How does a nanobody grip a surface where greasy side chains lie among charged ones? Burying hydrocarbon is generally favorable, but stripping water from a charge is costly unless a partner is waiting. That is the problem posed by a largely helical site on a DUF2200 domain-containing protein from Lactobacillaceae. All structures and binding outcomes here come from computation, and none has been measured.

The target sequence is: MPKKDITQMYFNDIYPLYVKKVERKGHTQAEVDQIITWLTGYNQDSLRAILQNEITFEDFFNQAPKFNDQAKLITGTICGVKVENITDPLVQKIRYLDKLIDELAHNKQMAKILRH

The starting nanobody is: QVQLVESGGGLVQAGGSLRLSCAASGFPSDVWRMEWYRQAPGKEREGVASTLYGGHGTRYADSVKGRFTISRDNAKNTVYLQMNSLKPEDTAVYYCNVFRLESILYFGDYWGQGTQVTVSA

Predicted complex (target, then binder):
Amino acid sequence: MPKKDITQMYFNDIYPLYVKKVERKGHTQAEVDQIITWLTGYNQDSLRAILQNEITFEDFFNQAPKFNDQAKLITGTICGVKVENITDPLVQKIRYLDKLIDELAHNKQMAKILRH
Amino acid sequence: QVQLVESGGGLVQAGGSLRLSCAASGFPSDVWRMEWYRQAPGKEREGVASTLYGGHGTRYADSVKGRFTISRDNAKNTVYLQMNSLKPEDTAVYYCNVFRLESILYFGDYWGQGTQVTVSA
Repeated sequence: MPKKDITQMYFNDIYPLYVKKVERKGHTQAEVDQIITWLTGYNQDSLRAILQNEITFEDFFNQAPKFNDQAKLITGTICGVKVENITDPLVQKIRYLDKLIDELAHNKQMAKILRH
Repeated sequence: QVQLVESGGGLVQAGGSLRLSCAASGFPSDVWRMEWYRQAPGKEREGVASTLYGGHGTRYADSVKGRFTISRDNAKNTVYLQMNSLKPEDTAVYYCNVFRLESILYFGDYWGQGTQVTVSA
């Protein structure tokens, strides 16, 4: 069970919640997938395959085909934590995703969400 | 104003059963995840069971698998923890925790005051 270790939470459990979070603000599952594929290098087919399985955030990010180097440009606060100040690289990657989804839910333009 | 009230705790002999309830009121939005935690004297608070919106993604701590069952009644905004085959090591204060959309990845936004469970040998 969760002991507040987000690396051991299951990505396949959380993904539908990300989708629901953005859909309530008028955004789409496709936009969630756009963020995920940009960040991780998964494509739509591999993302769909991953979601048919039980996978932790640790395994999800460790198996990512090409984690985006531009993620280092992601800054700001999610749930009281500045993502750029996170020292554990795996926790930081998870919070990068969390932050980008939150930006979409707050209507930030996709062109600005996907850093370059 | 959101309030979480746990109930159903008490003193029970080893091998016994208890059913905890967490009644939620004033929810500002859909509750995505509901969890039970416990804290024994001198120990850190630990997760016991969780369930996602709609019942998907139910998880249990290894120490309680097969003995505890989390369930949810959305009509009553209530989550339950059925605890069977109780052991003295299950003695703790049990807390209900609820997650909102803003906090999907977990820093429990709403906690109850807790309910004491004491399991005697």

Residues are numbered sequentially along each chain, without an antibody numbering scheme. Each variant is built from and compared with the reference, the best design so far. Initially that is the starting nanobody, which has no reliably modelled pose.

Are S50W in CDR2 and I104E in CDR3 a predicted gain, loss or wash? A loss. The pair adds a bulky ring and turns a hydrocarbon into an acid, but with no dependable pose before or after, contacts cannot explain the result.

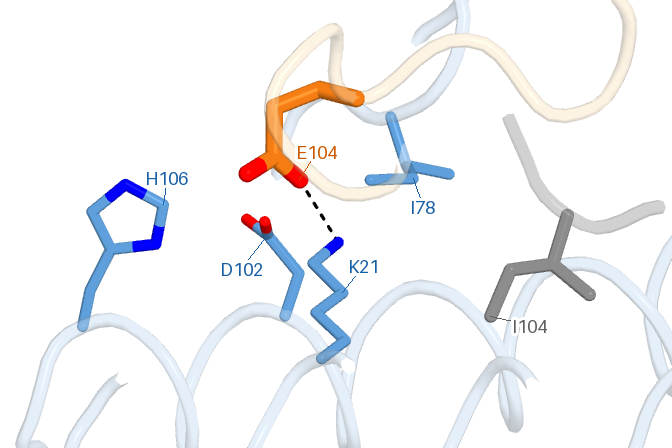
I104E near target Lys21, Ile78, Asp102 and His106, with the old binder laid onto the new pose, the old side chain gray, the new one orange and target residues blue. The close-ups each come from a single predicted structure, whose polar contacts are dashed; the text follows the consensus of the predictions, so the two can differ.

True or false: with D30G in CDR1 and S50L, the binder is predicted to bind less well than the reference. True. One substitution removes a charge and loosens the backbone, while the other replaces a small polar group with a greasy one. The pose stays uncertain, and neither can be singled out.

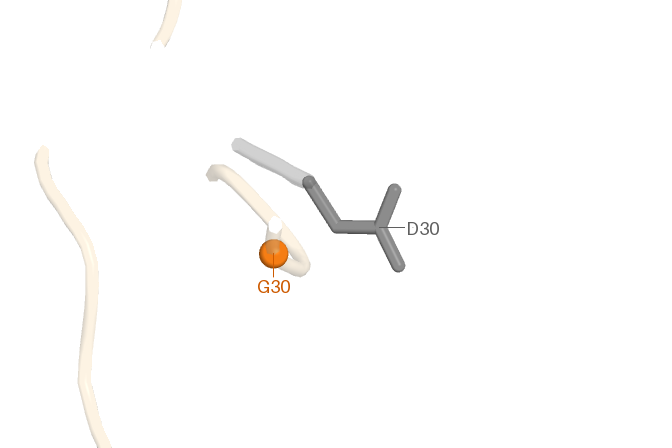
D30G, with the old binder laid onto the new pose and no target residue near enough to draw.

Do D30W and the CDR3 substitution L101Q help or harm predicted binding? Neither, really. CDR1 gains an aromatic ring and CDR3 becomes more polar. Without a settled pose, two small effects cannot be told from two that cancel.

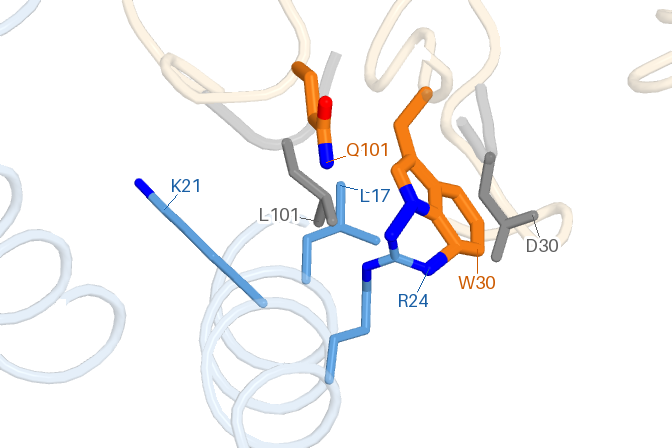
L101Q and D30W, with target Leu17, Lys21 and Arg24.

Is the pair D30L and I104H expected to enhance affinity, reduce it or leave it alone? To reduce it. This is another setback involving a more polar replacement for binder Ile104, although the accompanying substitution and the unresolved pose leave the cause open.

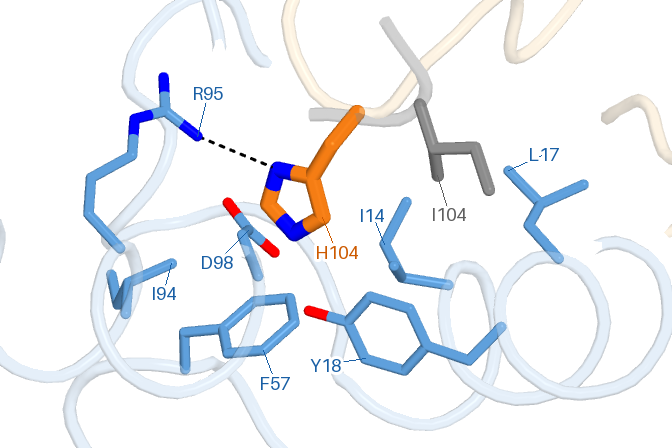
I104H, with target Ile14, Leu17, Tyr18 and Phe57 among its neighbors.

As a quick check, does G54I in CDR2 model as a gain, a loss or a wash? A wash. A branched side chain in place of flexible glycine neither settles the pose nor carries an evident cost. The starting design remains the reference.

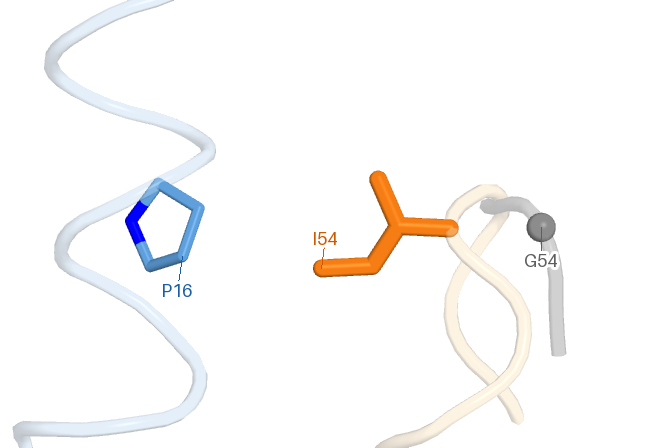
G54I beside target Pro16.

Is it true that L52D in CDR2 weakens predicted binding? It is. Since this substitution comes alone, the loss belongs to exchanging leucine for a short acid. The position may prefer a nonpolar side chain, though no trustworthy contacts are available to say so.

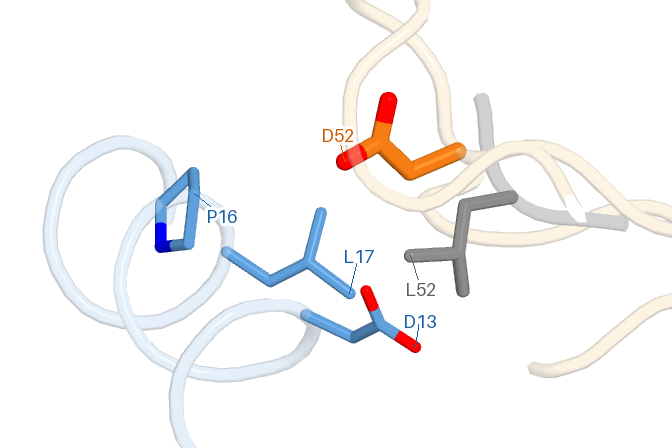
L52D with target Asp13, Pro16 and Leu17.

Plainly put, do D30Y and F107Y in CDR3 help or harm in the model? They harm. A ring replaces the CDR1 acid and a CDR3 ring acquires a hydroxyl, but the binder still lacks a clear placement that could reveal why.

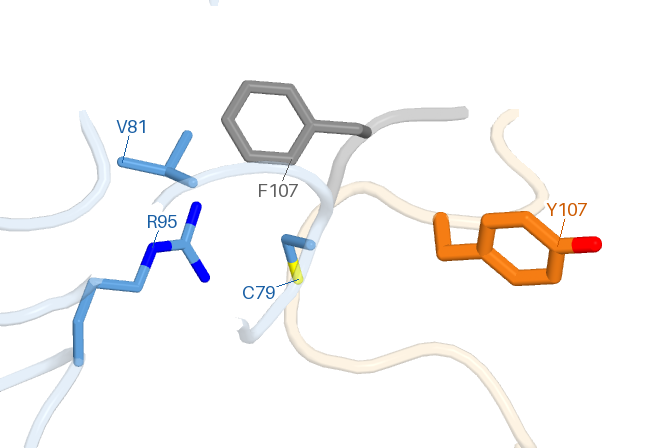
F107Y with target Cys79, Val81 and Arg95.

How should L52F be categorised: predicted to enhance affinity, reduce it or be neutral? It is predicted to enhance it. A credible pose now appears, with binder Phe52 lying against target Asp13, Ile14 and Leu17. A broad ring probably covers this partly greasy helix face better than leucine does. The same picture fits the loss with aspartate, which offers little nonpolar surface and could be repelled by target Asp13. This variant becomes the reference.

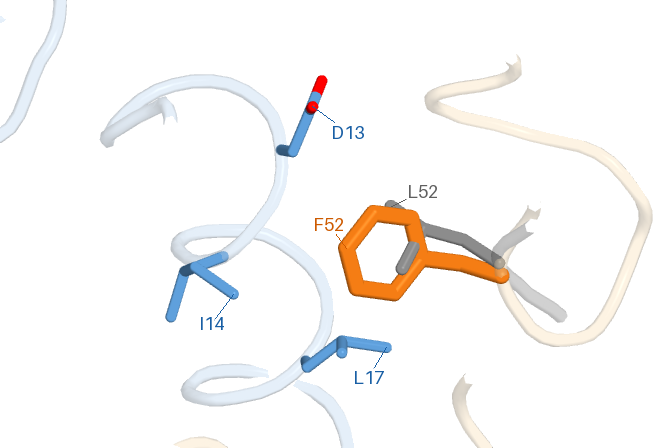
L52F with target Asp13, Ile14 and Leu17.

Do I104V and D109Y, both in CDR3, amount to a computed gain, loss or wash? A loss. In the reference, binder Ile104 nestles against target Ile14, Leu17 and Tyr18, while binder Asp109 only grazes target Lys4. The variant has no reliable pose. Valine, one carbon shorter, may fill that hydrophobic patch less well, but the substitutions are not separated here.

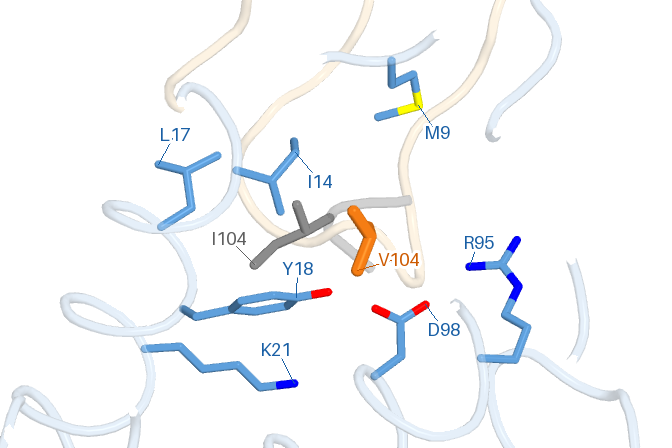
I104V with target Ile14, Leu17, Tyr18 and surrounding residues.

True or false: E102P and L105W in CDR3 leave the binder with weaker predicted binding. True. Binder Glu102 only brushes target Lys21, but binder Leu105 sits among target Met9, Ile14, Phe57 and Asp98, and its backbone hydrogen-bonds to target Arg95. After the change the pose is uncertain. Tryptophan may be too large for that niche, or proline may distort the loop.

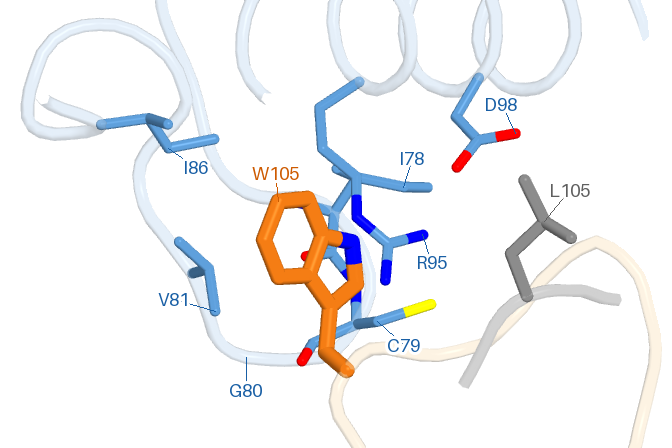
L105W, with the variant laid onto the earlier pose, near target Ile78, Cys79, Arg95 and Asp98.

Do S103D and D109Y in CDR3 help or harm the modelled binding? They help. Binder Ser103 has no lasting contact, and Asp103 just reaches target Cys79. Tyr109 gives up the faint touch on target Lys4, while binder Glu102 gains a backbone hydrogen bond to target Lys21. The direct contacts explain little, so the loop may simply sit better. Both substitutions enter the reference. Because D109Y is tolerated here, I104V looks the likelier cause of the earlier loss.

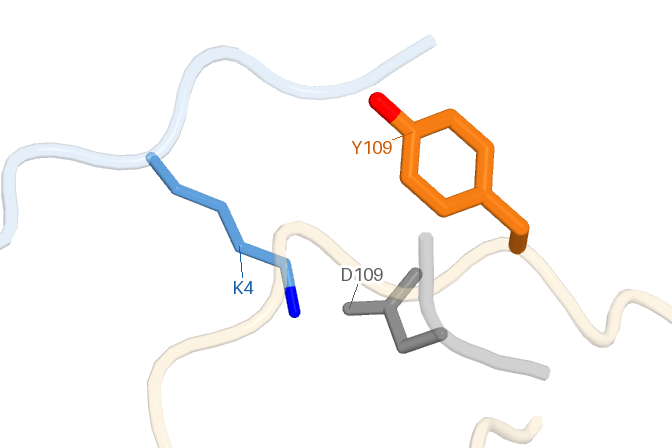
D109Y with target Lys4.

Are F52L and L105G together expected to raise, lower or preserve affinity? To lower it sharply. The binder loses the ring that covers target Asp13, Ile14 and Leu17, along with the leucine that meets target Met9, Ile14 and Phe57. No dependable pose survives. Leucine at binder position 52 is already the poorer predicted choice, so the share owed to Gly105 is unknown.

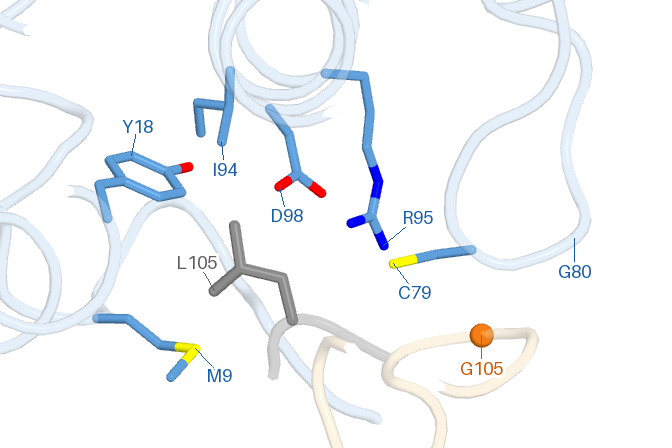
L105G, with the variant laid onto the earlier pose, near target Met9, Tyr18, Ile94 and Arg95.

What is the forecast for F99L and Y106V in CDR3: gain, loss or wash? A large loss. Neither phenylalanine nor leucine at binder position 99 keeps a steady hold on the target, and Val106 meets target Cys79 just as Tyr106 does. The contacts therefore do not explain the drop. One or both rings may support the shape of CDR3.

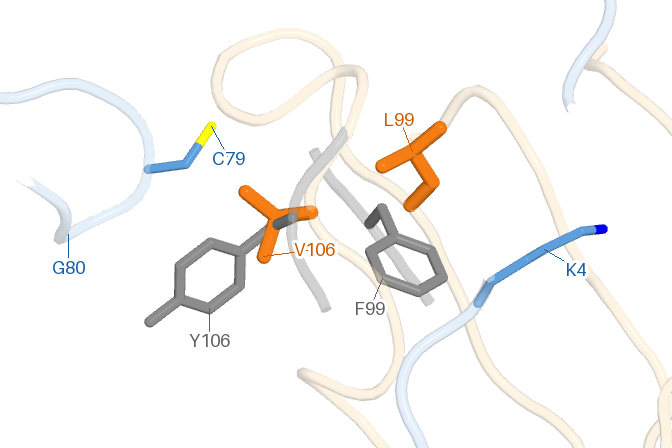
Y106V and F99L, with target Lys4, Cys79 and Gly80.

Is it true or false that I104M and Y106W lower predicted binding? True. Binder Met104 reaches target Leu17, Tyr18 and Lys21, where Ile104 in this reference rests on Leu17, and binder Trp32 picks up target Ile14. However, Trp106 loses the tyrosine's packing against target Cys79 and merely skims target Arg95. That loss, or methionine's greater flexibility, may outweigh the added contacts.

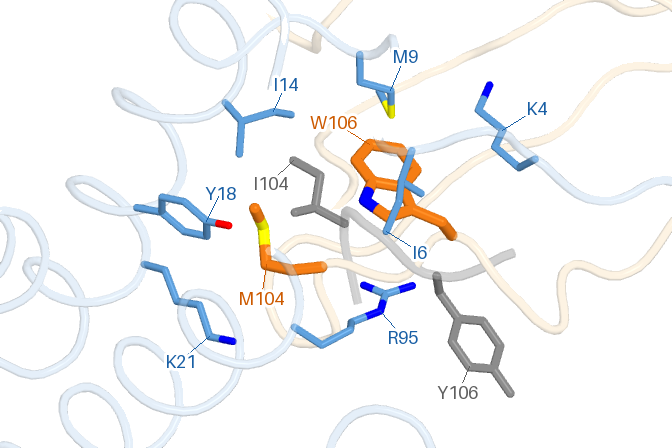
I104M and Y106W, with target Ile14, Tyr18, Lys21 and Arg95 among the residues drawn.

Are L101E and L105G predicted to help or harm? To harm, and badly. Binder Leu101 lies along target Leu17, Lys20, Lys21 and Arg24. An acid might seem suited to those basic residues, but their long hydrocarbon stems also welcome leucine. Gly105 again removes the side chain facing target Met9, Ile14 and Phe57, and the pose becomes unreliable. Both variants carrying L105G fall steeply, which suggests that Leu105 is an anchor, though it is never changed alone.

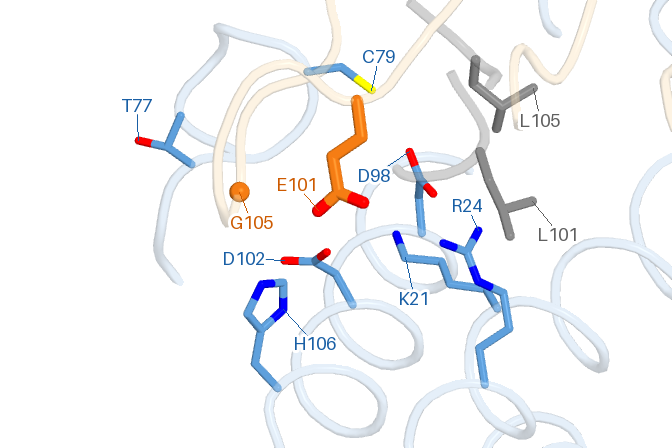
L105G and L101E, with the variant laid onto the earlier pose, near target Lys21, Arg24, Cys79 and Asp98.

Would the model class Y106F and G108D in CDR3 as affinity-enhancing, affinity-reducing or neutral? Affinity-enhancing. Binder Phe106 keeps target Cys79 and adds packing against target Arg95, while Asp108 lacks even the glycine's slight contact with target Lys4. Elsewhere, binder Asp30 forms a salt bridge with target Lys20, and binder Trp32 meets target Met9. In exchange, binder Phe52 leaves target Leu17, and binder Arg59 loses its salt bridge to target Asp13. A plain phenyl ring may fit position 106 better than tyrosine, valine or tryptophan, but the credit belongs to the pair, and both are kept.

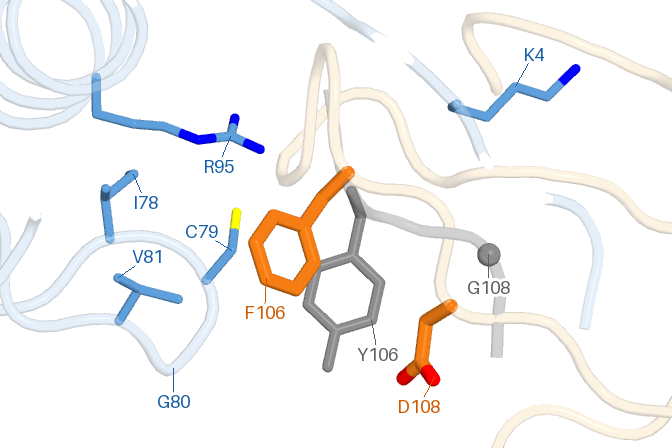
Y106F and G108D, with target Lys4, Cys79, Val81 and Arg95 among their neighbors.

This variant is the best overall, carrying L52F, S103D, Y106F, G108D and D109Y. It is predicted to bind far better than the start, with moderate confidence in the modelled interface.

Its sequence is: QVQLVESGGGLVQAGGSLRLSCAASGFPSDVWRMEWYRQAPGKEREGVASTFYGGHGTRYADSVKGRFTISRDNAKNTVYLQMNSLKPEDTAVYYCNVFRLEDILFFDYYWGQGTQVTVSA

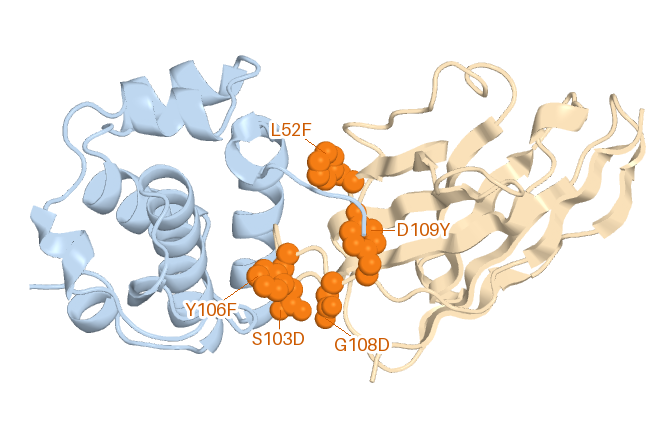
The whole final complex, with the target pale blue, the binder pale orange and side chains that differ from the start as orange spheres.

What, then, does this target want? The predictions favor nonpolar cover for its Met9, Ile14, Leu17, Tyr18 and Phe57, supplied by the binder's Trp32, Phe52, Ile104 and Leu105. The ring at position 52 has the firmest support, because it is tested alone. Positions 104 and 105 appear to suit medium-sized branched hydrocarbons, with the Leu105 backbone bonding to target Arg95. Binder Phe106 covers target Cys79 and Arg95, while Phe107 and Tyr109 lie along the target's N-terminal stretch.

Around this core, the models favor acids facing the target's basic residues: binder Asp30 with Lys20, Glu102 with Arg24, and Glu35 with Lys4. Binder Leu101 lies along target Lys20, Lys21 and Arg24, and binder Arg33 remains a possible liability near the like-charged target Lys4.

The predictions argue against an acid or a return to leucine at binder position 52. More tentatively, since the evidence comes from paired substitutions, they discourage replacing Ile104, putting glycine or tryptophan at 105, using valine or tryptophan at 106, and shrinking Phe99 merely because it makes no steady contact with the target.